# Redesigning a minibinder against an Amycolatopsis DUF3024 domain-containing protein

Target, the DUF3024 domain-containing protein: MSPIPELQQRQIDRWCERRVPAGQRGEYSVMSRWRGRIVTLVERRAAWASGGAAERPFAQLRYGLDEMWSLYYLADAGRWRPYPRSVPEISPVPLLDDLDRGAETGYFFQWLSPC

Starting minibinder: MISEEEWEEILKTREMVKKMMEAVKEARKKGEDPGEIEDMVSAIGWYSASLLDAYVLLLKSGSLNEEQIKIFEEFFELYKEFLSQ

This is the structural model for those sequences.
Amino acid sequence: MSPIPELQQRQIDRWCERRVPAGQRGEYSVMSRWRGRIVTLVERRAAWASGGAAERPFAQLRYGLDEMWSLYYLADAGRWRPYPRSVPEISPVPLLDDLDRGAETGYFFQWLSPC
Amino acid sequence: MISEEEWEEILKTREMVKKMMEAVKEARKKGEDPGEIEDMVSAIGWYSASLLDAYVLLLKSGSLNEEQIKIFEEFFELYKEFLSQ
């Protein structure tokens, strides 16, 4: 049995499902990966030159023993660090809103486009 | 030819990935958490795939000089070596 409330797990999972525009799910998706009190949010895309798929963990939500959620980003060295524009919350929803507002900040999403 | 701004972005990505590959090597040596190492390896793979996609497209369009091609190829040799560990 997970220590995380079931409603909050569904809120996070539904947020991931809603990230994919209609008609693009086969080439890009956002998934949640649950391990204990930690959920890692992962983007997945086709990697056409290699013929496979690539996955990048871009955010992490951590449910502490104090029953508070905290938001983390994957820093340049590949280490998870607290997102400085967020505060711990009793619900994951404000942190998911922070992710939506943070999409253009460079903390969570990065795109290298071939010309 | 590729623009200076686009080339700088490729170089920054290349350096970031090289630092991440070194960080994974250190983390494995220290016996750090396997889950965090897997996250780092995933990100390395993501950016390496992005660099490969860019390389193939830029080669086909004739947008790279010889030095730039060498820089890409040296990176992919490092990545192949990293994967062999």
């Amino acid at each position: 049995m997970s220590p995380i409330p079931e409603l909050q797990q569904r809120q996070i999972d539904r947020w991931c499902e809603r990230r994919v525009p209609a008609g693009q799910r086969g080439e890009y998706s956002v998934m949640s990966r649950w391990r204990g009190r930690i959920v890692t949010l992962v983007e997945r895309r086709a990697a056409w030159a290699s013929g496979g798929a690539a996955e990048r963990p871009f955010a992490q939500l951590r449910y502490g023993l104090d029953e508070m959620w905290s938001l983390y980003y994957l820093a340049d060295a590949g280490r998870w660090r607290p997102y400085p524009r967020s505060v711990p919350e009793i619900s994951p929803v404000p942190l998911l809103d922070d992710l939506d507002r943070g999409a253009e900040t460079g903390y969570f999403f990065q795109w290298l486009s071939p010309c | 030819m590729i623009s200076e701004e686009e080339w700088e972005e490729i170089l920054k990505t290349r350096e970031m990935v090289k630092k991440m590959m070194e960080a994974v090597k250190e983390a494995r040596k220290k016996g750090e958490d396997p889950g965090e190492i897997e996250d780092m390896v995933s990100a390395i793979g993501w950016y390496s795939a992005s660099l490969l996609d860019a390389y193939v497209l830029l080669l086909k369009s004739g947008s790279l000089n010889e030095e730039q091609i060498k820089i890409f190829e040296e990176f992919f040799e490092l990545y192949k070596e990293f994967l062999s560990q």

All structures here are computed models, so every effect on binding is a prediction, not a measurement.

## Trial 1

Modeling the binder's methionine 16 to lysine with alanine 43 to leucine suggested better binding, and both were kept. On helix 2, Ala43 had only grazed the target, whereas leucine packed against target Arg56 and Leu74. Lys16, on helix 1, made no lasting contact. Better hydrophobic filling at 43 is plausible, though neither replacement was tested alone.

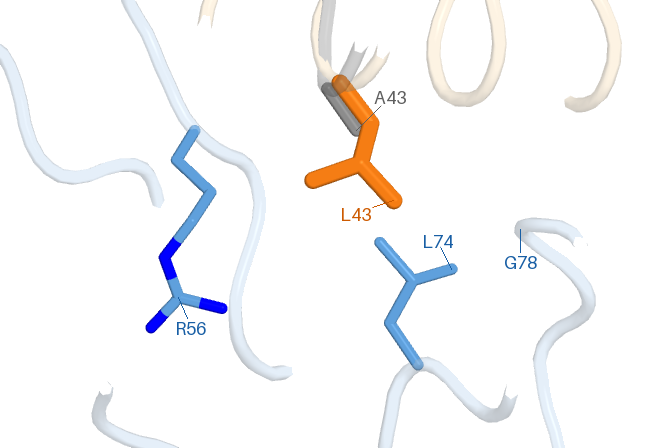
Alanine 43 to leucine near target Arg56, Leu74 and Gly78, with the old side chain gray, the new one orange and target residues blue. Throughout, dashed lines are the polar contacts of just the one model drawn; some don't hold up in repeat predictions, and the text doesn't count them.

## Trial 2

Tryptophan 46 to tyrosine was expected to weaken binding. This helix 2 tryptophan lay against target Glu43, Arg45 and Ala54 through Arg56. Tyrosine hydrogen-bonded to target Glu43 and Gln110 but lost the backbone hydrogen bond to Arg45, and its smaller ring probably covered the patch less well.

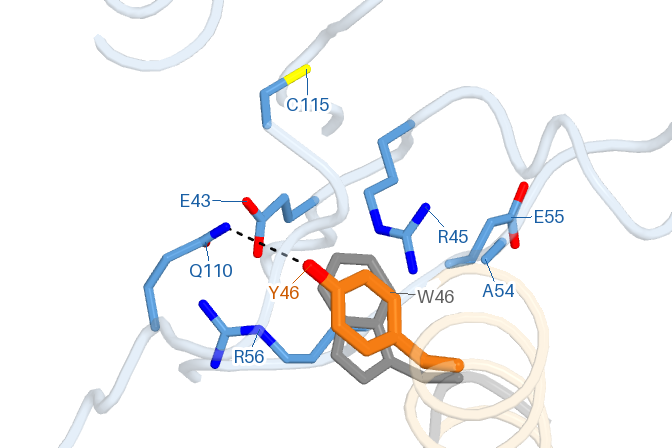
Tyrosine replacing tryptophan 46 among target Glu43, Arg45, Arg56 and Gln110.

## Trial 3

With leucine 52 to phenylalanine and valine 56 to leucine, predicted engagement with the target faded. Both larger helix 2 side chains still met target Ala49, but position 52 lost target Ser50 and position 56 lost Trp48. Extra bulk apparently fitted this loop poorly.

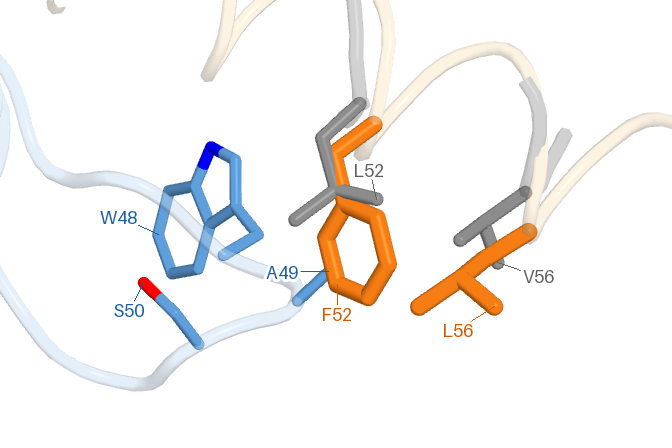
The replacements at 52 and 56 beside target Trp48, Ala49 and Ser50.

## Trial 4

For glutamate 36 to aspartate with leucine 43 to phenylalanine, the bottom line was poorer predicted binding. The shorter acid on helix 2 lost its salt bridge to target Arg79 and most of its contact with Trp80. Phenylalanine met the same partners as leucine, and either replacement could have been responsible.

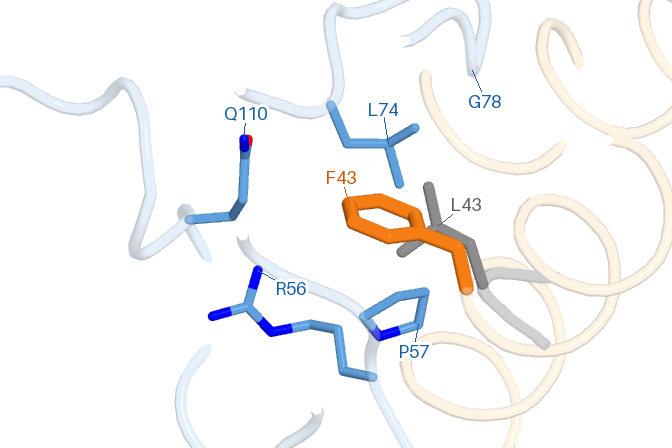
Leucine 43 to phenylalanine near target Arg56 and Leu74.

## Trial 5

The tryptophan 46 to lysine variant was predicted to bind far less strongly than the running best, and could not be placed reliably. A flexible, positive side chain between target Arg45 and Arg56 seems a poor substitute for a broad aromatic face.

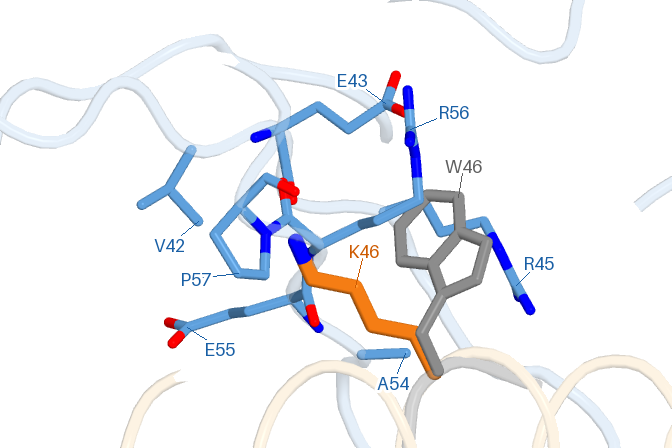
Tryptophan 46 to lysine, laid onto the earlier pose, near target Glu43, Arg45 and Arg56.

## Trial 6

Glutamate 36 to tryptophan with serine 42 to leucine, both on helix 2, disfavored binding in the model. Trp36 traded the contacts with target Arg79 and Trp80 for a hydrogen bond to the Gly78 backbone. Leu42 kept target Pro57 and added Glu55. The binder shifted, losing its Glu32 salt bridge and two hydrogen bonds to target Arg45, which may have outweighed the gains.

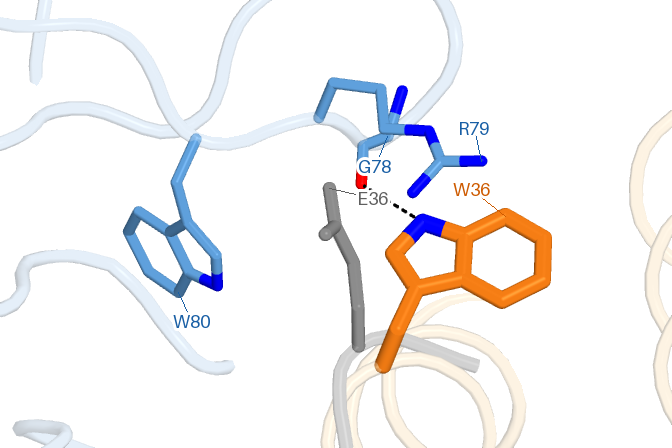
Glutamate 36 to tryptophan beside target Gly78, Arg79 and Trp80.

## Trial 7

Modeling methionine 40 to tyrosine with tryptophan 46 to tyrosine suggested much poorer binding, with no dependable pose. Met40, on helix 2, had rested on target Gly78 and Arg79. Tyr46 alone had cost less, so a rigid ring at 40 probably compounded the loss.

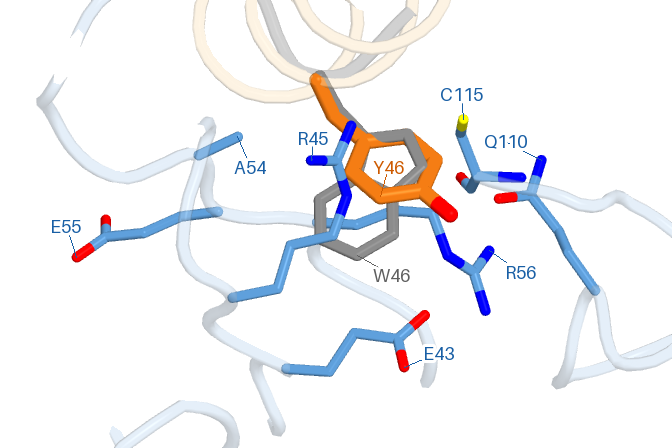
Tryptophan 46 to tyrosine, overlaid on the earlier pose, near target Glu43, Arg45 and Arg56.

## Trial 8

Methionine 20 to leucine with glutamate 32 to aspartate was expected to improve binding, and the pair joined the running best. Met20, on helix 1, had no persistent contact, while leucine brushed target Asp76 through Gly78. Asp32, in the binder's loop, kept the salt bridge to target Arg79, and binder Glu9 picked up target Trp111. These modest changes did not clearly explain the gain.

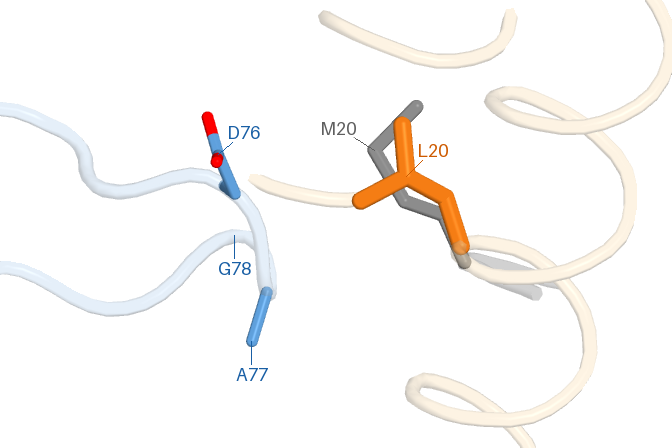
Methionine 20 to leucine beside target Asp76, Ala77 and Gly78.

## Trial 9

With alanine 23 to leucine and serine 42 to threonine, predicted engagement fell sharply, leaving no credible pose. Ala23, on helix 1, had skimmed target Ala77, and Ser42 had sat against target Pro57. Leucine may have crowded the first site, or threonine's branching may have strained helix 2.

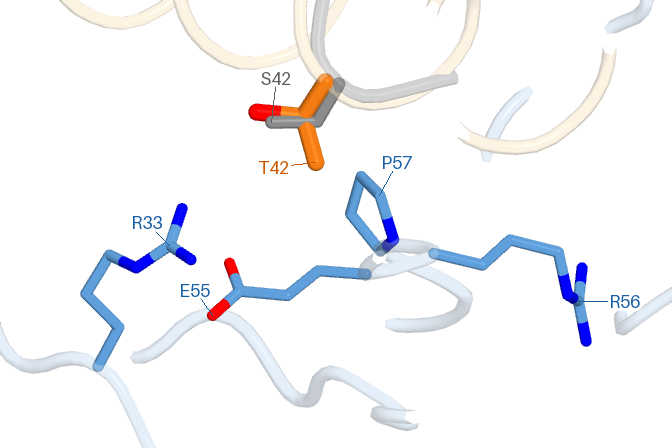
Serine 42 to threonine near target Arg33, Glu55, Arg56 and Pro57.

## Trial 10

Aspartate 33 to tyrosine with leucine 57 to tryptophan came down to poorer predicted binding. Loop residue 33 gave up its salt bridge to target Arg35 and found no other partner. On helix 2, Trp57 exchanged a glancing contact with target Trp48 for packing against Cys115, apparently too little compensation.

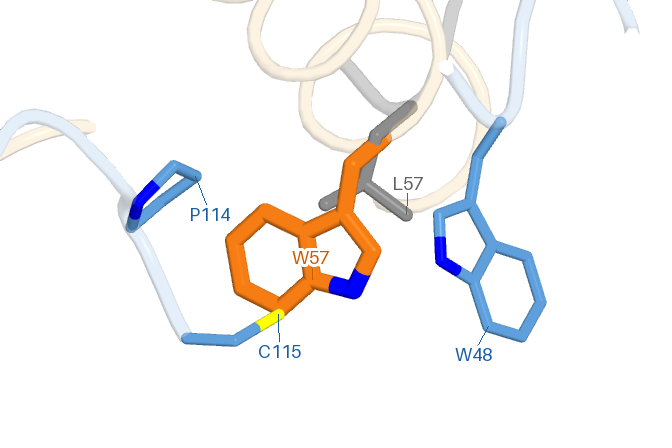
Leucine 57 to tryptophan near target Trp48, Pro114 and Cys115.

## Trial 11

The methionine 40 to phenylalanine variant was predicted to bind less strongly than the running best. The ring kept target Gly78 and reached Leu74, but binder Leu43 lost that same leucine and Glu36 lost its salt bridge. The ring seemed to gain its contact at its neighbors' expense.

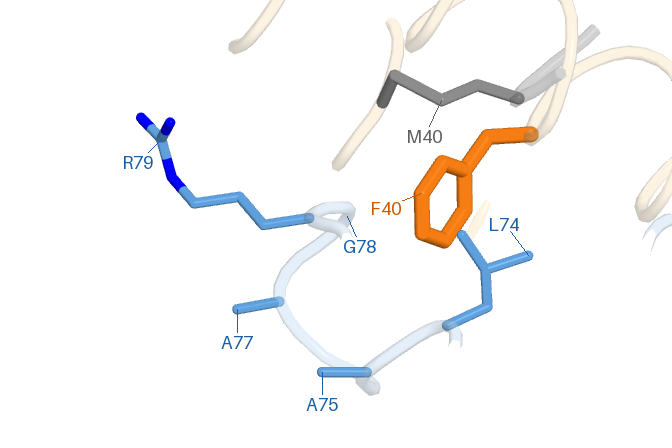
Methionine 40 to phenylalanine near target Leu74, Gly78 and Arg79.

## Trial 12

Leucine 43 to phenylalanine, now alone, strongly disfavored binding in the model. It still packed against target Arg56 and Leu74, but binder Glu36 lost its salt bridge to target Arg79, and binder Lys30 came close to that like charge. The ring was probably too bulky for the binder to sit as before.

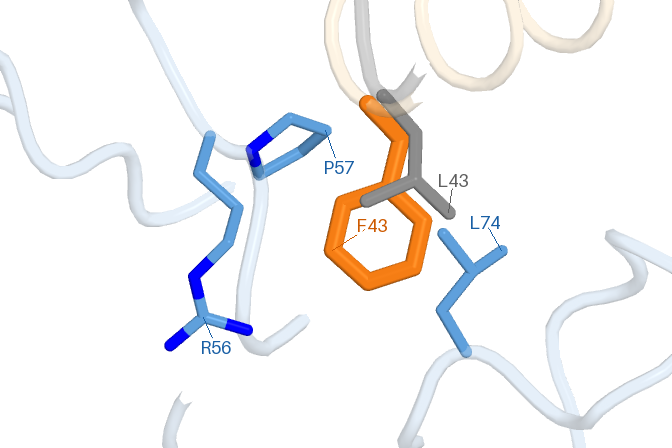
Leucine 43 to phenylalanine among target Arg56, Pro57 and Leu74.

## Trial 13

Modeling aspartate 32 to asparagine with glutamate 36 to aspartate suggested poorer binding. Neutral Asn32 lost its hold on target Arg79, and the shorter Asp36 lost that arginine too, only grazing Trp80. Removing both salt bridges at once was the likely cost.

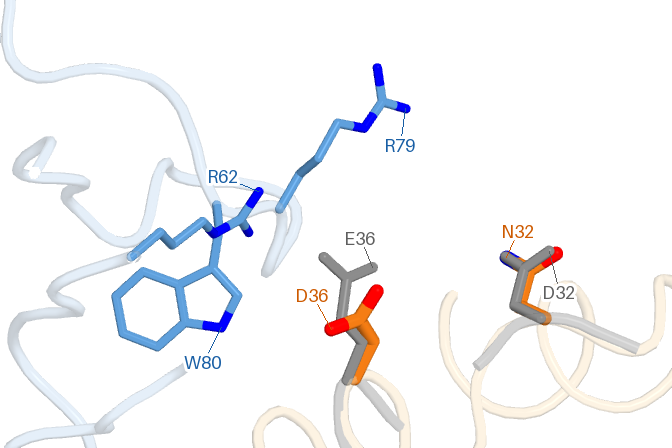
The replacements at 32 and 36 near target Arg62, Arg79 and Trp80.

## Trial 14

Leucine 20 to alanine with glycine 45 to alanine was expected to weaken binding greatly. Position 20 lost its light contact with target Asp76 through Gly78, position 45 on helix 2 no longer brushed target Ala54, and binder Asp33 lost its salt bridge. These losses hardly explained so large a drop, although a methyl at 45 may have hindered close approach.

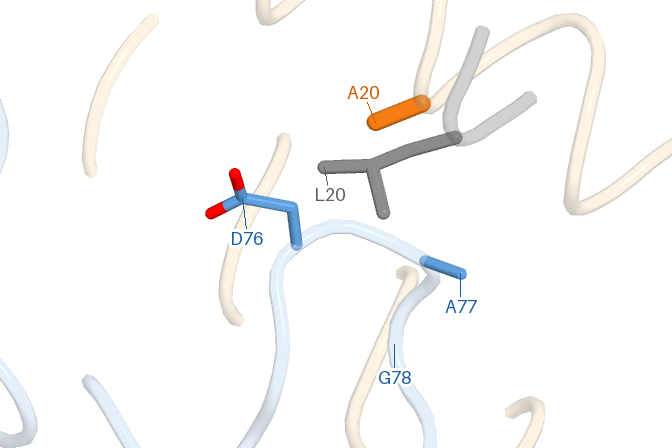
Leucine 20 to alanine beside target Asp76, Ala77 and Gly78.

## Trial 15

With aspartate 53 to glutamate, predicted engagement strengthened, and the replacement was carried forward. This helix 2 acid kept its salt bridge to target Arg45, moved its hydrogen bond from the backbone of target Ala49 to that of Trp48, and packed against both. The extra methylene probably gave a better reach, even though binder Trp46 lost its backbone hydrogen bond.

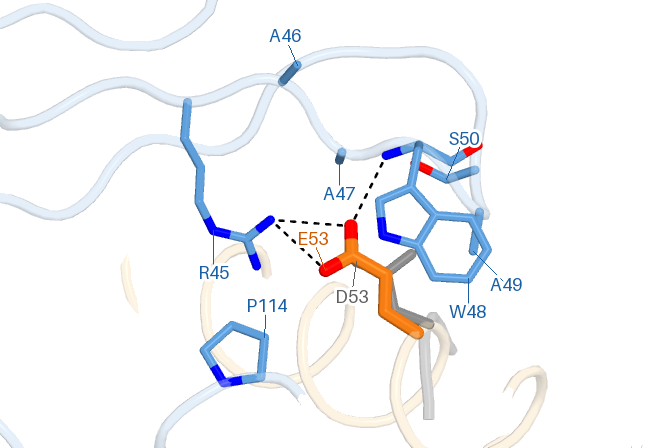
Aspartate 53 to glutamate near target Arg45, Trp48 and Ala49.

## Trial 16

For leucine 51 to phenylalanine with glutamate 53 to isoleucine, the prediction was far poorer binding and no trustworthy pose. Leu51, on helix 2, had lacked a stable target contact. Isoleucine can form neither the salt bridge nor the hydrogen bond that Glu53 had made, so it was the likelier cause.

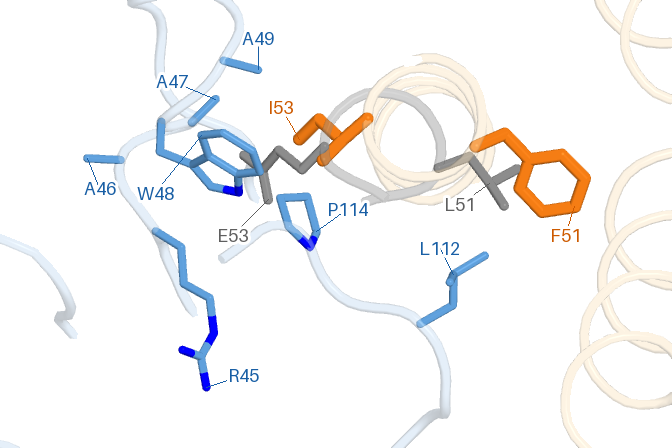
The replacements at 51 and 53 near target Arg45, Trp48 and Leu112.

## Trial 17

The variant with alanine 27 to leucine and glutamate 36 to tyrosine was predicted to bind far less strongly than the running best, and its placement was uncertain. Ala27, on helix 1, had just reached target Arg79, while Glu36 had paired with that arginine and hydrogen-bonded to the Trp80 backbone. Two larger side chains may have overcrowded this spot.

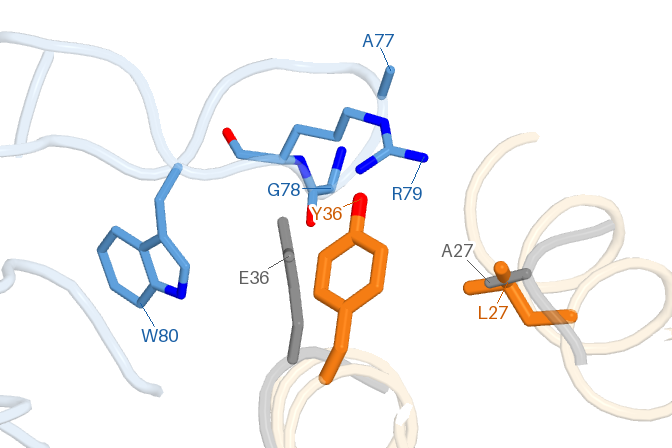
The replacements at 27 and 36 near target Ala77 through Trp80.

## Trial 18

Glutamate 36 to glutamine with glutamate 38 to tyrosine favored binding in the model, and both were kept. Gln36 gave up the salt bridge but packed against target Arg79 and hydrogen-bonded to the Gly78 and Trp80 backbones. On helix 2, Glu38 had held no partner, whereas tyrosine lay against target Arg33, which also gained a salt bridge from binder Asp39. Either replacement could have driven the gain.

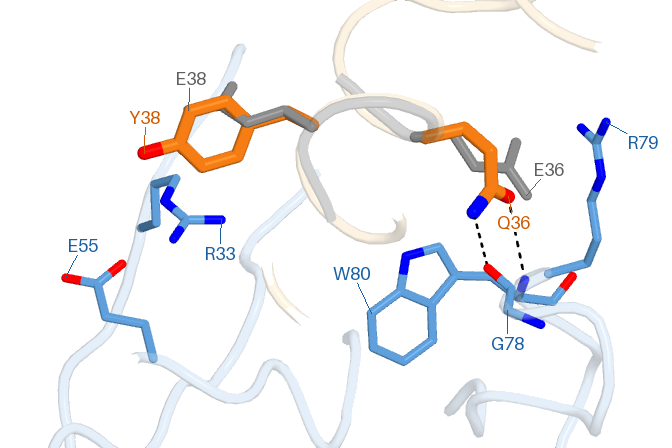
The replacements at 36 and 38 near target Arg33, Gly78, Arg79 and Trp80.

## What the target wants

The best design came from trial 18, with a confidently modeled interface and far better predicted binding than the start.

Final minibinder: MISEEEWEEILKTREKVKKLMEAVKEARKKGDDPGQIYDMVSLIGWYSASLLEAYVLLLKSGSLNEEQIKIFEEFFELYKEFLSQ

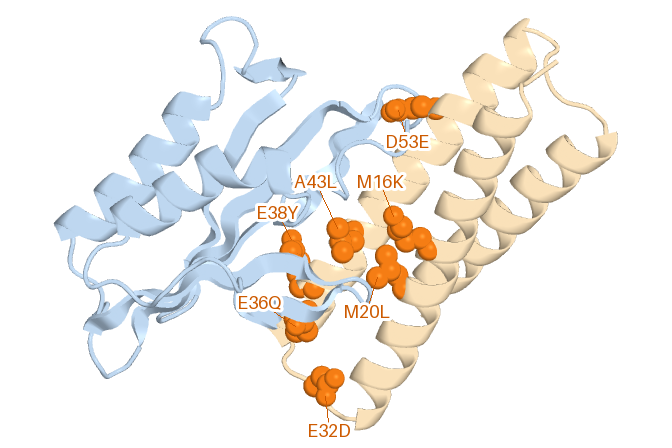
The final complex, with the target pale blue, the binder pale orange and side chains that differ from the start as orange spheres.

The predictions favor an interface carried by helix 2 and the preceding loop, with acids facing the target's arginines: binder Asp32 to Arg79, Asp33 to Arg35, Asp39 to Arg33 and Glu53 to Arg45. At the center they favor the binder's broad Trp46 and its medium-sized hydrophobes Met40 and Leu43, with Leu52 and Val56 against the target's Trp48–Ser50 loop. Binder position 36 appears to need glutamine's length and hydrogen bonding more than a charge, though glutamine was tried only alongside Tyr38.

The models argue against rings at 40 or 43 and against tyrosine or lysine at 46. From paired replacements, they more tentatively discourage removing the acids at 32, 33 or 53, putting aspartate or a ring at 36, shrinking Leu20, and enlarging Ala23, Ala27, Ser42 or Gly45.